# Designing a minibinder against pyridoxamine 5'-phosphate oxidase

The target was pyridoxamine 5'-phosphate oxidase from Clostridiaceae.

Target sequence: MTIPEKLLDLLEKEKLCFLSTSHQDQPHVSLMNFTYLPENDLIILTSRANTTKMSYINHNPCVALLFTSLSETKHPPVSCTVYGKAHVTNPNQDDFYRQAHLQRHPGMESFIIGEHIAVVTVQIQHGTIANIQDQVSNWSAEDATSL

Starting binder: HHDDEDESEAAQFALLEEAKRKLEALLEALESSGSDSPHTRPFARAVRAFLKRIESAMNNGDFEEFMREFFN

Modelled complex:
């Protein structure tokens, strides 16, 4: 799958995204450090296990991630909404994800390492790209590979 | 040792202040552009609501609950 260039730029430059989860028509939004693994098209998140967002993911793995230009540049902001499937990893096998996440966010150890910190991977499926002037494009992992 | 709890709170507060500053800059950019579009309006509204939650957590002492539920 080919990730659109503007989304790839956000994934490489930004450190924060908004995570949207839901269960029984109840949405929950949280602000998350994220790490992109390009070989797998995965987003790594970590979260305290006993939280609303984790309960929602366990009932409904469909999530959205909002990436936006929060970095030093103030040129026309671009936002990307990514839709994907969240998966809570096996604690015995999540050391690789935790280390990648810590390498990307070295000041965030207290949010990444700990017995009550779960690792979540999000498999990217499709999304939208919009700029501040309401120009919108869509992309999909399935459609991107075909044409 | 359990000294980590105090250092963790100070670090978390600093991260919230940094996140707050970045989100304020983003909201200002959205509002300056005249961004009343159907694609950016819900996002700007979500950012504004989240900023209010950050401010409440920093000012009213709901910090641990906010960090637990809404930050990482």
């Amino acid at each position: 799958m080919t990730i659109p260039e503007k989304l790839l730029d956000l994934l490489e430059k930004e450190k924060l995204c908004f995570l949207s989860t839901s269960h029984q028509d109840q949405p929950h939004v949280s602000l998350m450090n994220f790490t992109y693994l390009p070989e797998n098209d995965l987003i790594i998140l970590t979260s305290r296990a006993n939280t609303t967002k984790m309960s929602y993911i366990n009932h409904n793995p469909c999530v959205a991630l909002l990436f936006t230009s929060l970095s030093e540049t103030k040129h026309p902001p671009v936002s990307c909404t990514v839709y994907g499937k969240a998966h809570v990893t096996n604690p015995n096998q999540d050391d690789f994800y935790r280390q990648a996440h810590l390498q990307r966010h070295p000041g965030m150890e207290s949010f990444i390492i700990g017995e009550h910190i779960a690792v979540v991977t999000v498999q990217i499926q499709h999304g939208t790209i919009a700029n501040i002037q309401d120009q919108v494009s869509n992309w999909s992992a399935e459609d991107a590979t075909s044409l | 040792h359990h000294d980590d709890e105090d250092e963790s709170e100070a670090a978390q507060f600093a991260l919230l202040e940094e996140a707050k500053r970045k989100l304020e800059a983003l909201l200002e950019a959205l509002e300056s552009s005249g961004s009343d579009s159907p694609h950016t309006r819900p996002f700007a509204r979500a950012v504004r609501a989240f900023l209010k939650r950050i401010e409440s957590a920093m000012n009213n002492g709901d910090f641990e609950e906010f960090m637990r539920e809404f930050f990482n």

All structures and binding outcomes described here were predicted by computer, not measured.

## Mutant 1: A11→Q

With A11→Q in the binder's first helix, predicted affinity was much higher than for the starting design. Neither alanine nor glutamine made a steady contact with the target, so any effect was probably indirect. Elsewhere, binder L30 settled against target P77, and binder R68 no longer held its positive charge close to that of target R48, though a few other contacts were lost. This mutant became the template, the design on which further changes were made.

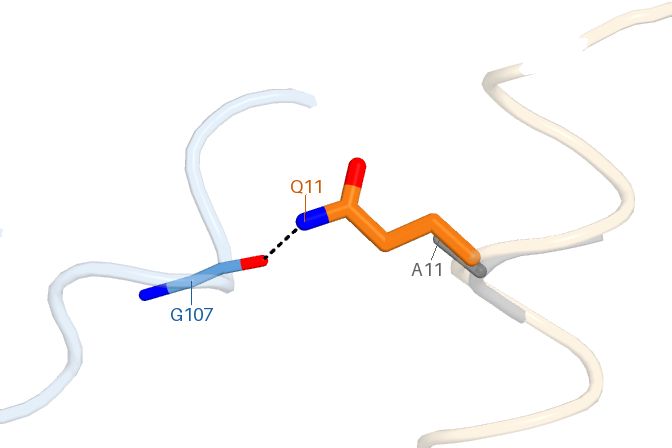
A11→Q near target G107, with the old side chain in gray, the new one in orange and the target in blue. Here and below, any dashes link polar atoms that lie close in one sampled model; the text counts only contacts that most of the models share.

## Mutant 2: M67→F

M67→F, in the third helix, was expected to give a weaker binder than the template. Both side chains lay against target F111, so the ring found no new partner. Binder L30 and R68 lost contact with target I132 and T51, respectively, while H39 and F50 gained contacts. These shifts gave no clear explanation, and methionine stayed.

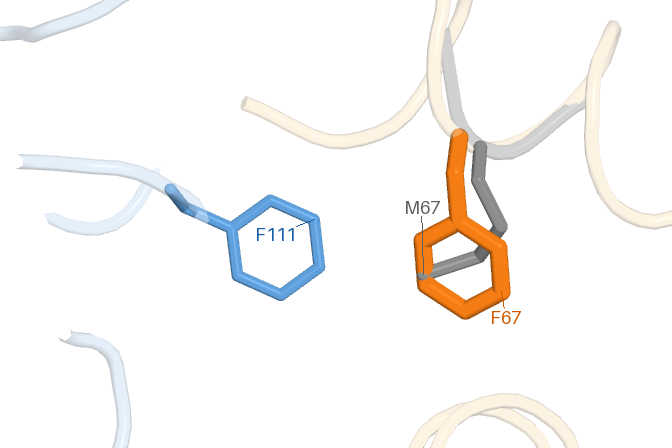
M67→F beside target F111.

## Mutant 3: A46→L

Predicted affinity rose with A46→L in the second helix. Alanine had made no steady contact, whereas leucine reached target F18, on a strand, and binder F50 regained target S30. The longer hydrophobic side chain probably covered nonpolar surface that a methyl group could not reach. L46 joined the template.

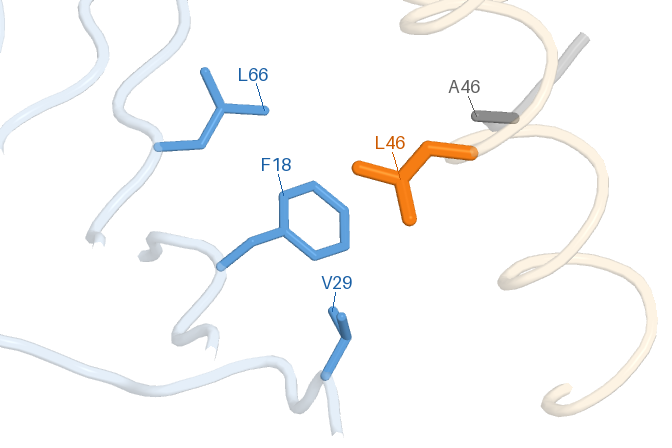
A46→L with target F18, V29 and L66.

## Mutant 4: Q12→A

The first-helix change Q12→A lowered predicted affinity. In this template, the glutamine hydrogen-bonded to target S110 and rested against F111. Alanine could not make that bond and only grazed the ring, which plausibly accounted for the loss. Q12 was kept.

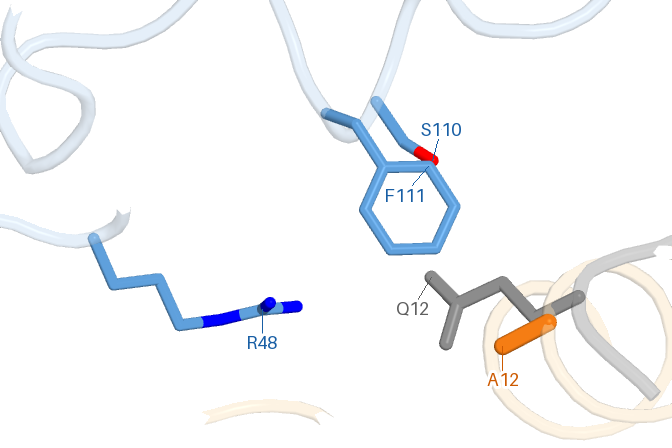
Q12→A with target R48, S110 and F111.

## Mutant 5: K22→F

K22→F, also in the first helix, produced what was expected to be a much weaker binder. Lysine had touched only target L70, while phenylalanine spread over L16, F18, L31, T68 and L70. Yet binder L26 lost target P77, binder F43 lost T68, and binder L46 lost F18. The ring may have wedged into space its neighbors needed, so that its new contacts came at their expense. The template was unchanged.

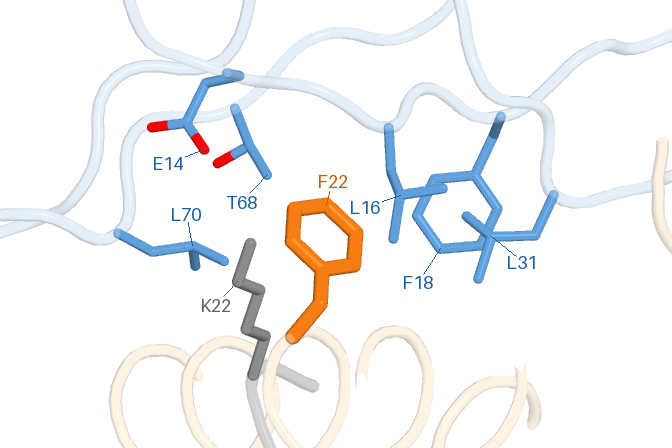
K22→F among target E14, L16, F18, L31, T68 and L70.

## Mutant 6: H39→F, E69→Y, F70→E, F71→Y

This mutant combined H39→F in the second helix with E69→Y, F70→E and F71→Y near the C-terminus. Its predicted affinity was far lower, and it could not be placed reliably on the target.

In the template, binder H39 met target D134 and V136, and binder E69 hydrogen-bonded to target T52. Binder F70 lay against target H28 and paired its backbone with L31, while binder F71 covered target L31 and F111. Disturbing so many anchors probably cost the binder its register, but no single change could be blamed. None was kept.

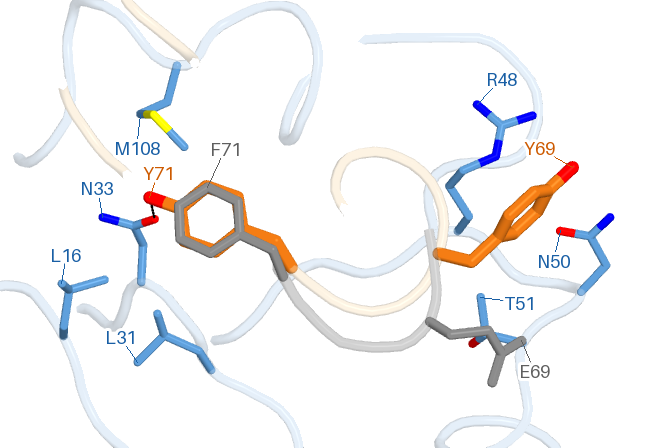
E69→Y and F71→Y with target L16, L31, N33, R48, N50, T51 and M108.

## Mutant 7: L15→F, L23→F, L30→V, F70→Y

Predicted affinity fell sharply when L15→F, L23→F and L30→V in the first helix were combined with F70→Y in the third. Binder position 15 lost its hold on target M108 and F111. Binder F23 extended beyond target F18 to L31 and L70, much the same patch that the ring in mutant 5 had entered. Binder V30 and Y70 preserved their predecessors' contacts. The new phenylalanines were therefore the likelier culprits, although neither was tested alone. The set was dropped.

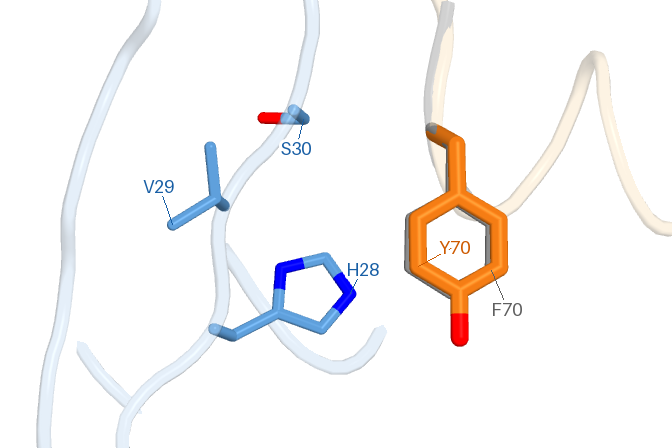
F70→Y with target H28, V29 and S30.

## Mutant 8: S8→A, F71→M

Pairing S8→A in the first helix with F71→M in the C-terminal tail gave a far weaker predicted binder. The serine had only brushed target S110, so alanine gave up little directly. Methionine kept target L31 but lost F111, and binder Q12 also came away from F111, while binder F50 left target F18. A flexible chain may have bridged L31 and F111 less well than a broad ring, though the two changes were not separated here. Both were discarded.

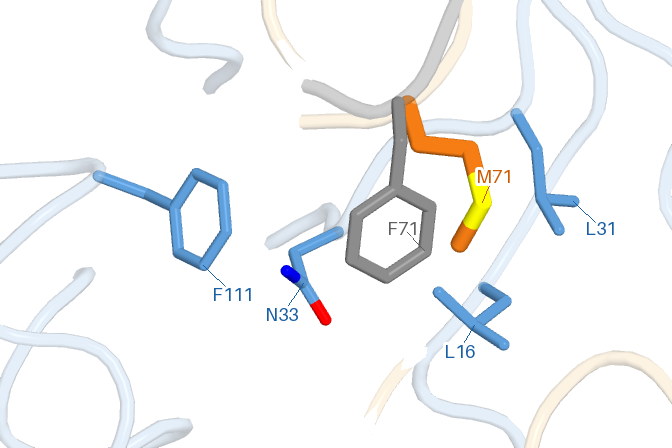
F71→M with target L16, L31, N33 and F111.

## Mutant 9: N72→Q

Lengthening the C-terminal residue with N72→Q reduced predicted affinity. Glutamine retained the hydrogen bonds to target L31 and N33 and the contact with F111, and it also reached M32, M108 and K53. However, binder L46 lost target F18. The extra methylene may have nudged the binder out of position, but the local contacts did not explain the decline. Asparagine remained.

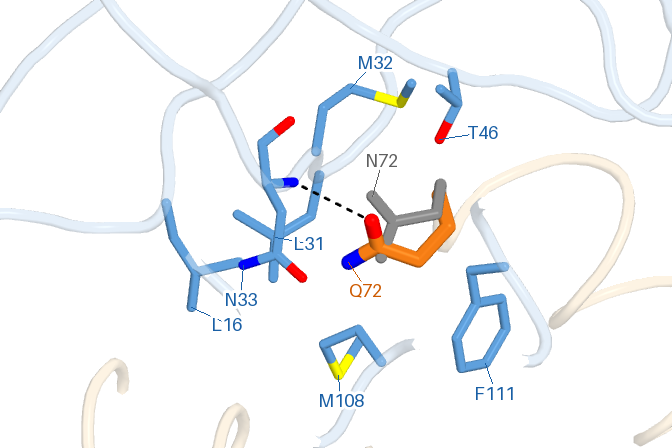
N72→Q with target L16, L31, M32, N33, T46, M108 and F111.

## Mutant 10: F43→L, F70→Y

Together, F43→L in the second helix and F70→Y in the third were expected to make a stronger binder. Binder F43 had pressed against target L66 and T68, whereas leucine touched them only lightly. Binder L26 now reached T68 and binder P38 met target D134, suggesting that the smaller side chain let its neighbors settle in. Tyrosine kept the contact with target H28 and the backbone bond to L31, as it had in mutant 7. Credit could not be divided, and both changes entered the template.

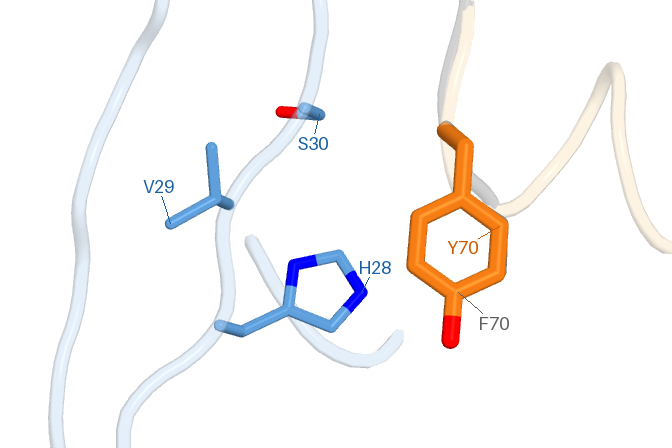
F70→Y with target H28, V29 and S30.

## Mutant 11: F71→M

Made alone on the new template, F71→M gave lower predicted affinity. Methionine made only glancing contact with target L31 and F111, where phenylalanine had been well seated, and binder Q12 again lost F111. New hydrogen bonds from binder E69 and N72 evidently did not compensate. This supported the inference from mutant 8 that the site favored the ring, and F71 stayed.

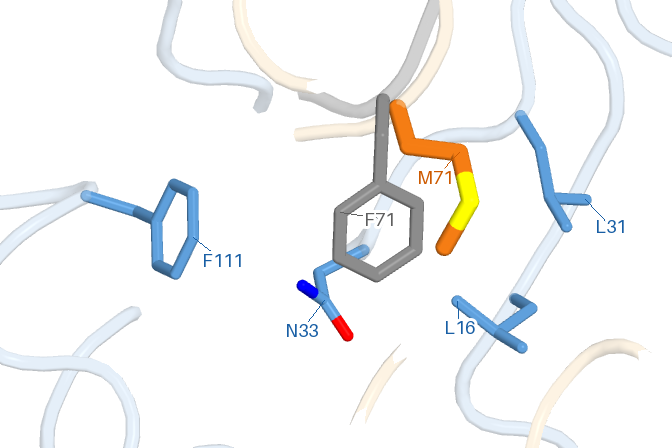
F71→M with target L16, L31, N33 and F111.

## Mutant 12: E5→K, L15→M, A19→S, N72→H

A weaker binder was predicted when the first-helix changes E5→K, L15→M and A19→S accompanied N72→H. Binder position 5 still had no steady partner, M15 kept target M108 and F111, and position 19 remained at the fringe of target L16 and L31. Histidine shifted toward target T46, S47 and I117, giving up asparagine's side-chain bonding to N33. As in mutant 9, a larger terminal residue reached further without a predicted benefit, although here the other changes could have contributed. None was adopted.

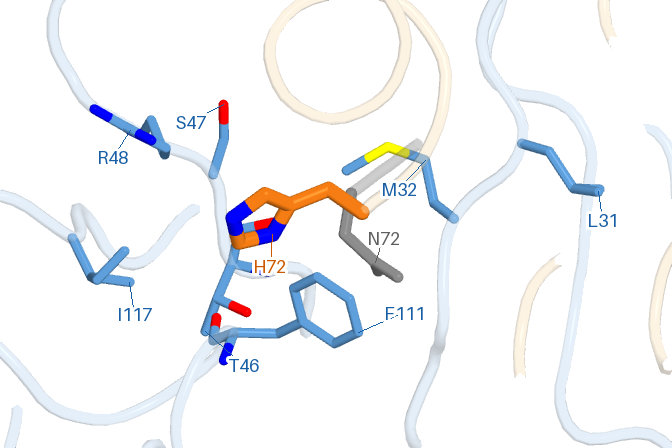
N72→H with target L31, M32, T46, S47, R48, F111 and I117.

## Mutant 13: K22→Q

K22→Q left predicted affinity essentially unchanged. Glutamine leaned on target L70 just as lysine had. Read with mutant 5, this suggested that the position did not need a positive charge and suited a slender, polar side chain better than a bulky ring. The template kept lysine.

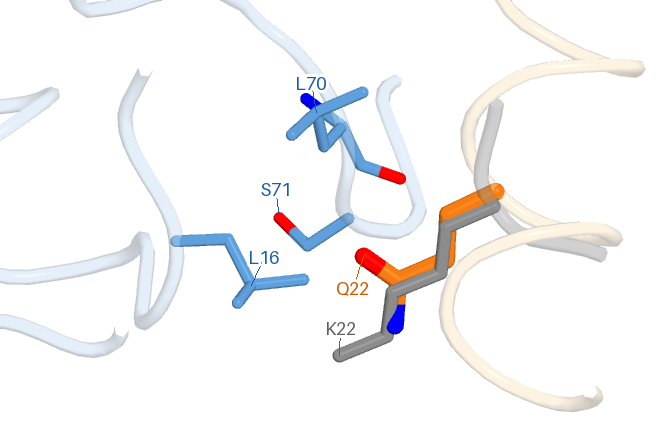
K22→Q with target L16, L70 and S71.

## Mutant 14: Q12→A

Repeated on the current template, Q12→A made little difference to predicted affinity. Alanine again only skimmed target F111. This time, however, the glutamine it replaced had no hydrogen bond to target S110, so there may have been less to lose than in mutant 4. Q12 was left in place.

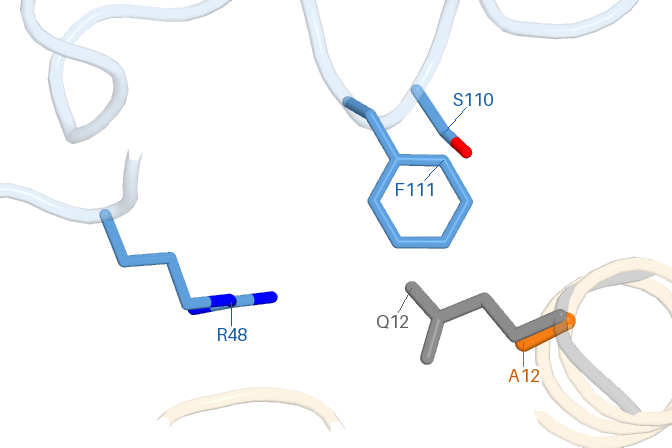
Q12→A with target R48, S110 and F111.

## Mutant 15: P38→Q, H39→M, T40→V, M67→F

Predicted affinity was higher with P38→Q, H39→M and T40→V, around the start of the second helix, combined with M67→F.

Binder H39 had lain against target A130, D134 and V136. Methionine instead nestled among P77, V78, S79, A130, N131 and I132, a largely nonpolar patch suited to a flexible hydrophobic chain. The backbones of binder Q38 and M39 hydrogen-bonded to target D134, while binder V40 kept target I132 and F67 kept F111.

M39 was the most conspicuous difference, but it was not tested alone. Since M67→F had been unfavorable in mutant 2, it may have been a passenger or depended on its new context. All four changes went into the template.

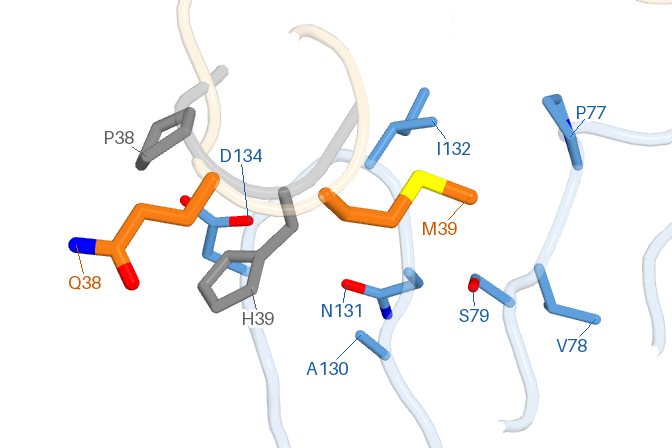
H39→M and P38→Q with target P77, V78, S79, A130, N131, I132 and D134.

## Mutant 16: L26→N, F67→W, R68→L, F71→M

The combination of L26→N, F67→W, R68→L and F71→M was expected to be a much weaker binder, and no dependable bound structure emerged. In the template, binder L26 covered target L70 and P77, binder F67 and F71 both met target F111, and binder R68 lay along target R48. F71→M had already been unfavorable alone, and putting a polar asparagine at a hydrophobic contact may have added to the damage. The template stood.

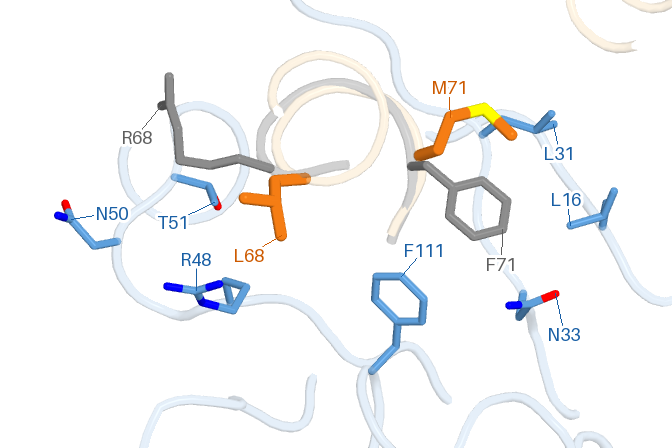
R68→L and F71→M with target L16, L31, N33, R48, N50, T51 and F111.

## Mutant 17: L26→H, L43→T, E69→Q, Y70→S

With L26→H, L43→T, E69→Q and Y70→S, predicted affinity dropped steeply. Binder H26 made hydrogen bonds to target T68 and S69 but left P77, as did binder A29, and binder T43 hardly reached target L66. Binder Q69 retained the bonds to target T52 but lost the backbone bond to H28. Binder S70 kept its backbone pairing with target L31 but had no ring to lay against H28. The combined loss of nonpolar contact probably outweighed the new hydrogen bonds, and these changes were not kept.

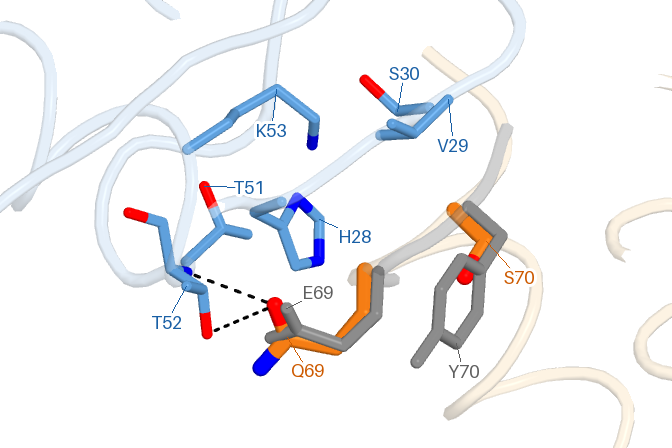
E69→Q and Y70→S with target H28, V29, S30, T51, T52 and K53.

## The final design

Mutant 15 was the best overall, with a confidently modelled interface and far higher predicted affinity than the start. It carried A11→Q, P38→Q, H39→M, T40→V, F43→L, A46→L, M67→F and F70→Y.

Final binder: HHDDEDESEAQQFALLEEAKRKLEALLEALESSGSDSQMVRPLARLVRAFLKRIESAMNNGDFEEFFREYFN

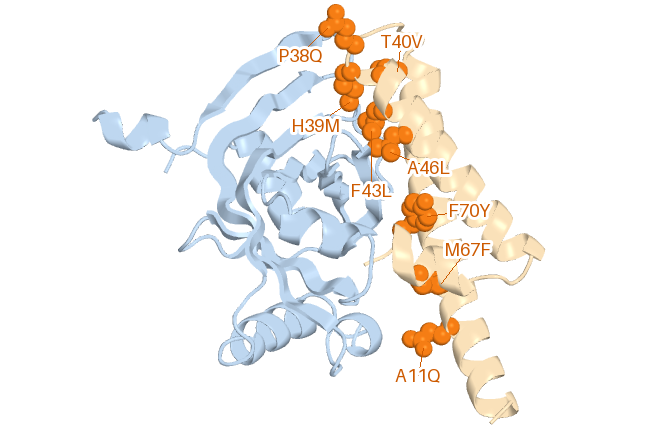
The final complex, with the target in pale blue, the binder in pale orange and side chains that differ from the start as orange spheres.

## What this target wants from a binder

The predictions favored a closely fitted C-terminus, with binder E69 hydrogen-bonding to target T52 and an aromatic residue at 70 against target H28. The backbones of binder residues 70 and 72 paired with target L31. Phenylalanine was preferred at 71, spanning target L31 and F111, and a compact asparagine at 72, bonding to target N33.

Along the helices, the favored designs used moderately sized hydrophobic side chains: binder L15 on target M108 and F111, L26 and L30 on target P77, L43 on target L66, and L46 beside F50 on target F18. Binder M39 occupied the patch between target P77 and I132, with nearby backbone bonds to D134. Of these, only L46 was shown to be favorable on its own. Glutamine at binder position 11 was strongly favored despite having no steady contact.

The predictions argued against a bulky ring at binder position 22, methionine at 71 and a larger residue at 72. Less certainly, because the changes came in groups, they disfavored phenylalanine at 15 or 23 and polar residues at 26, 43 or 70 that gave up hydrophobic contact. Extra contacts at one position were a poor guide when neighboring side chains lost theirs.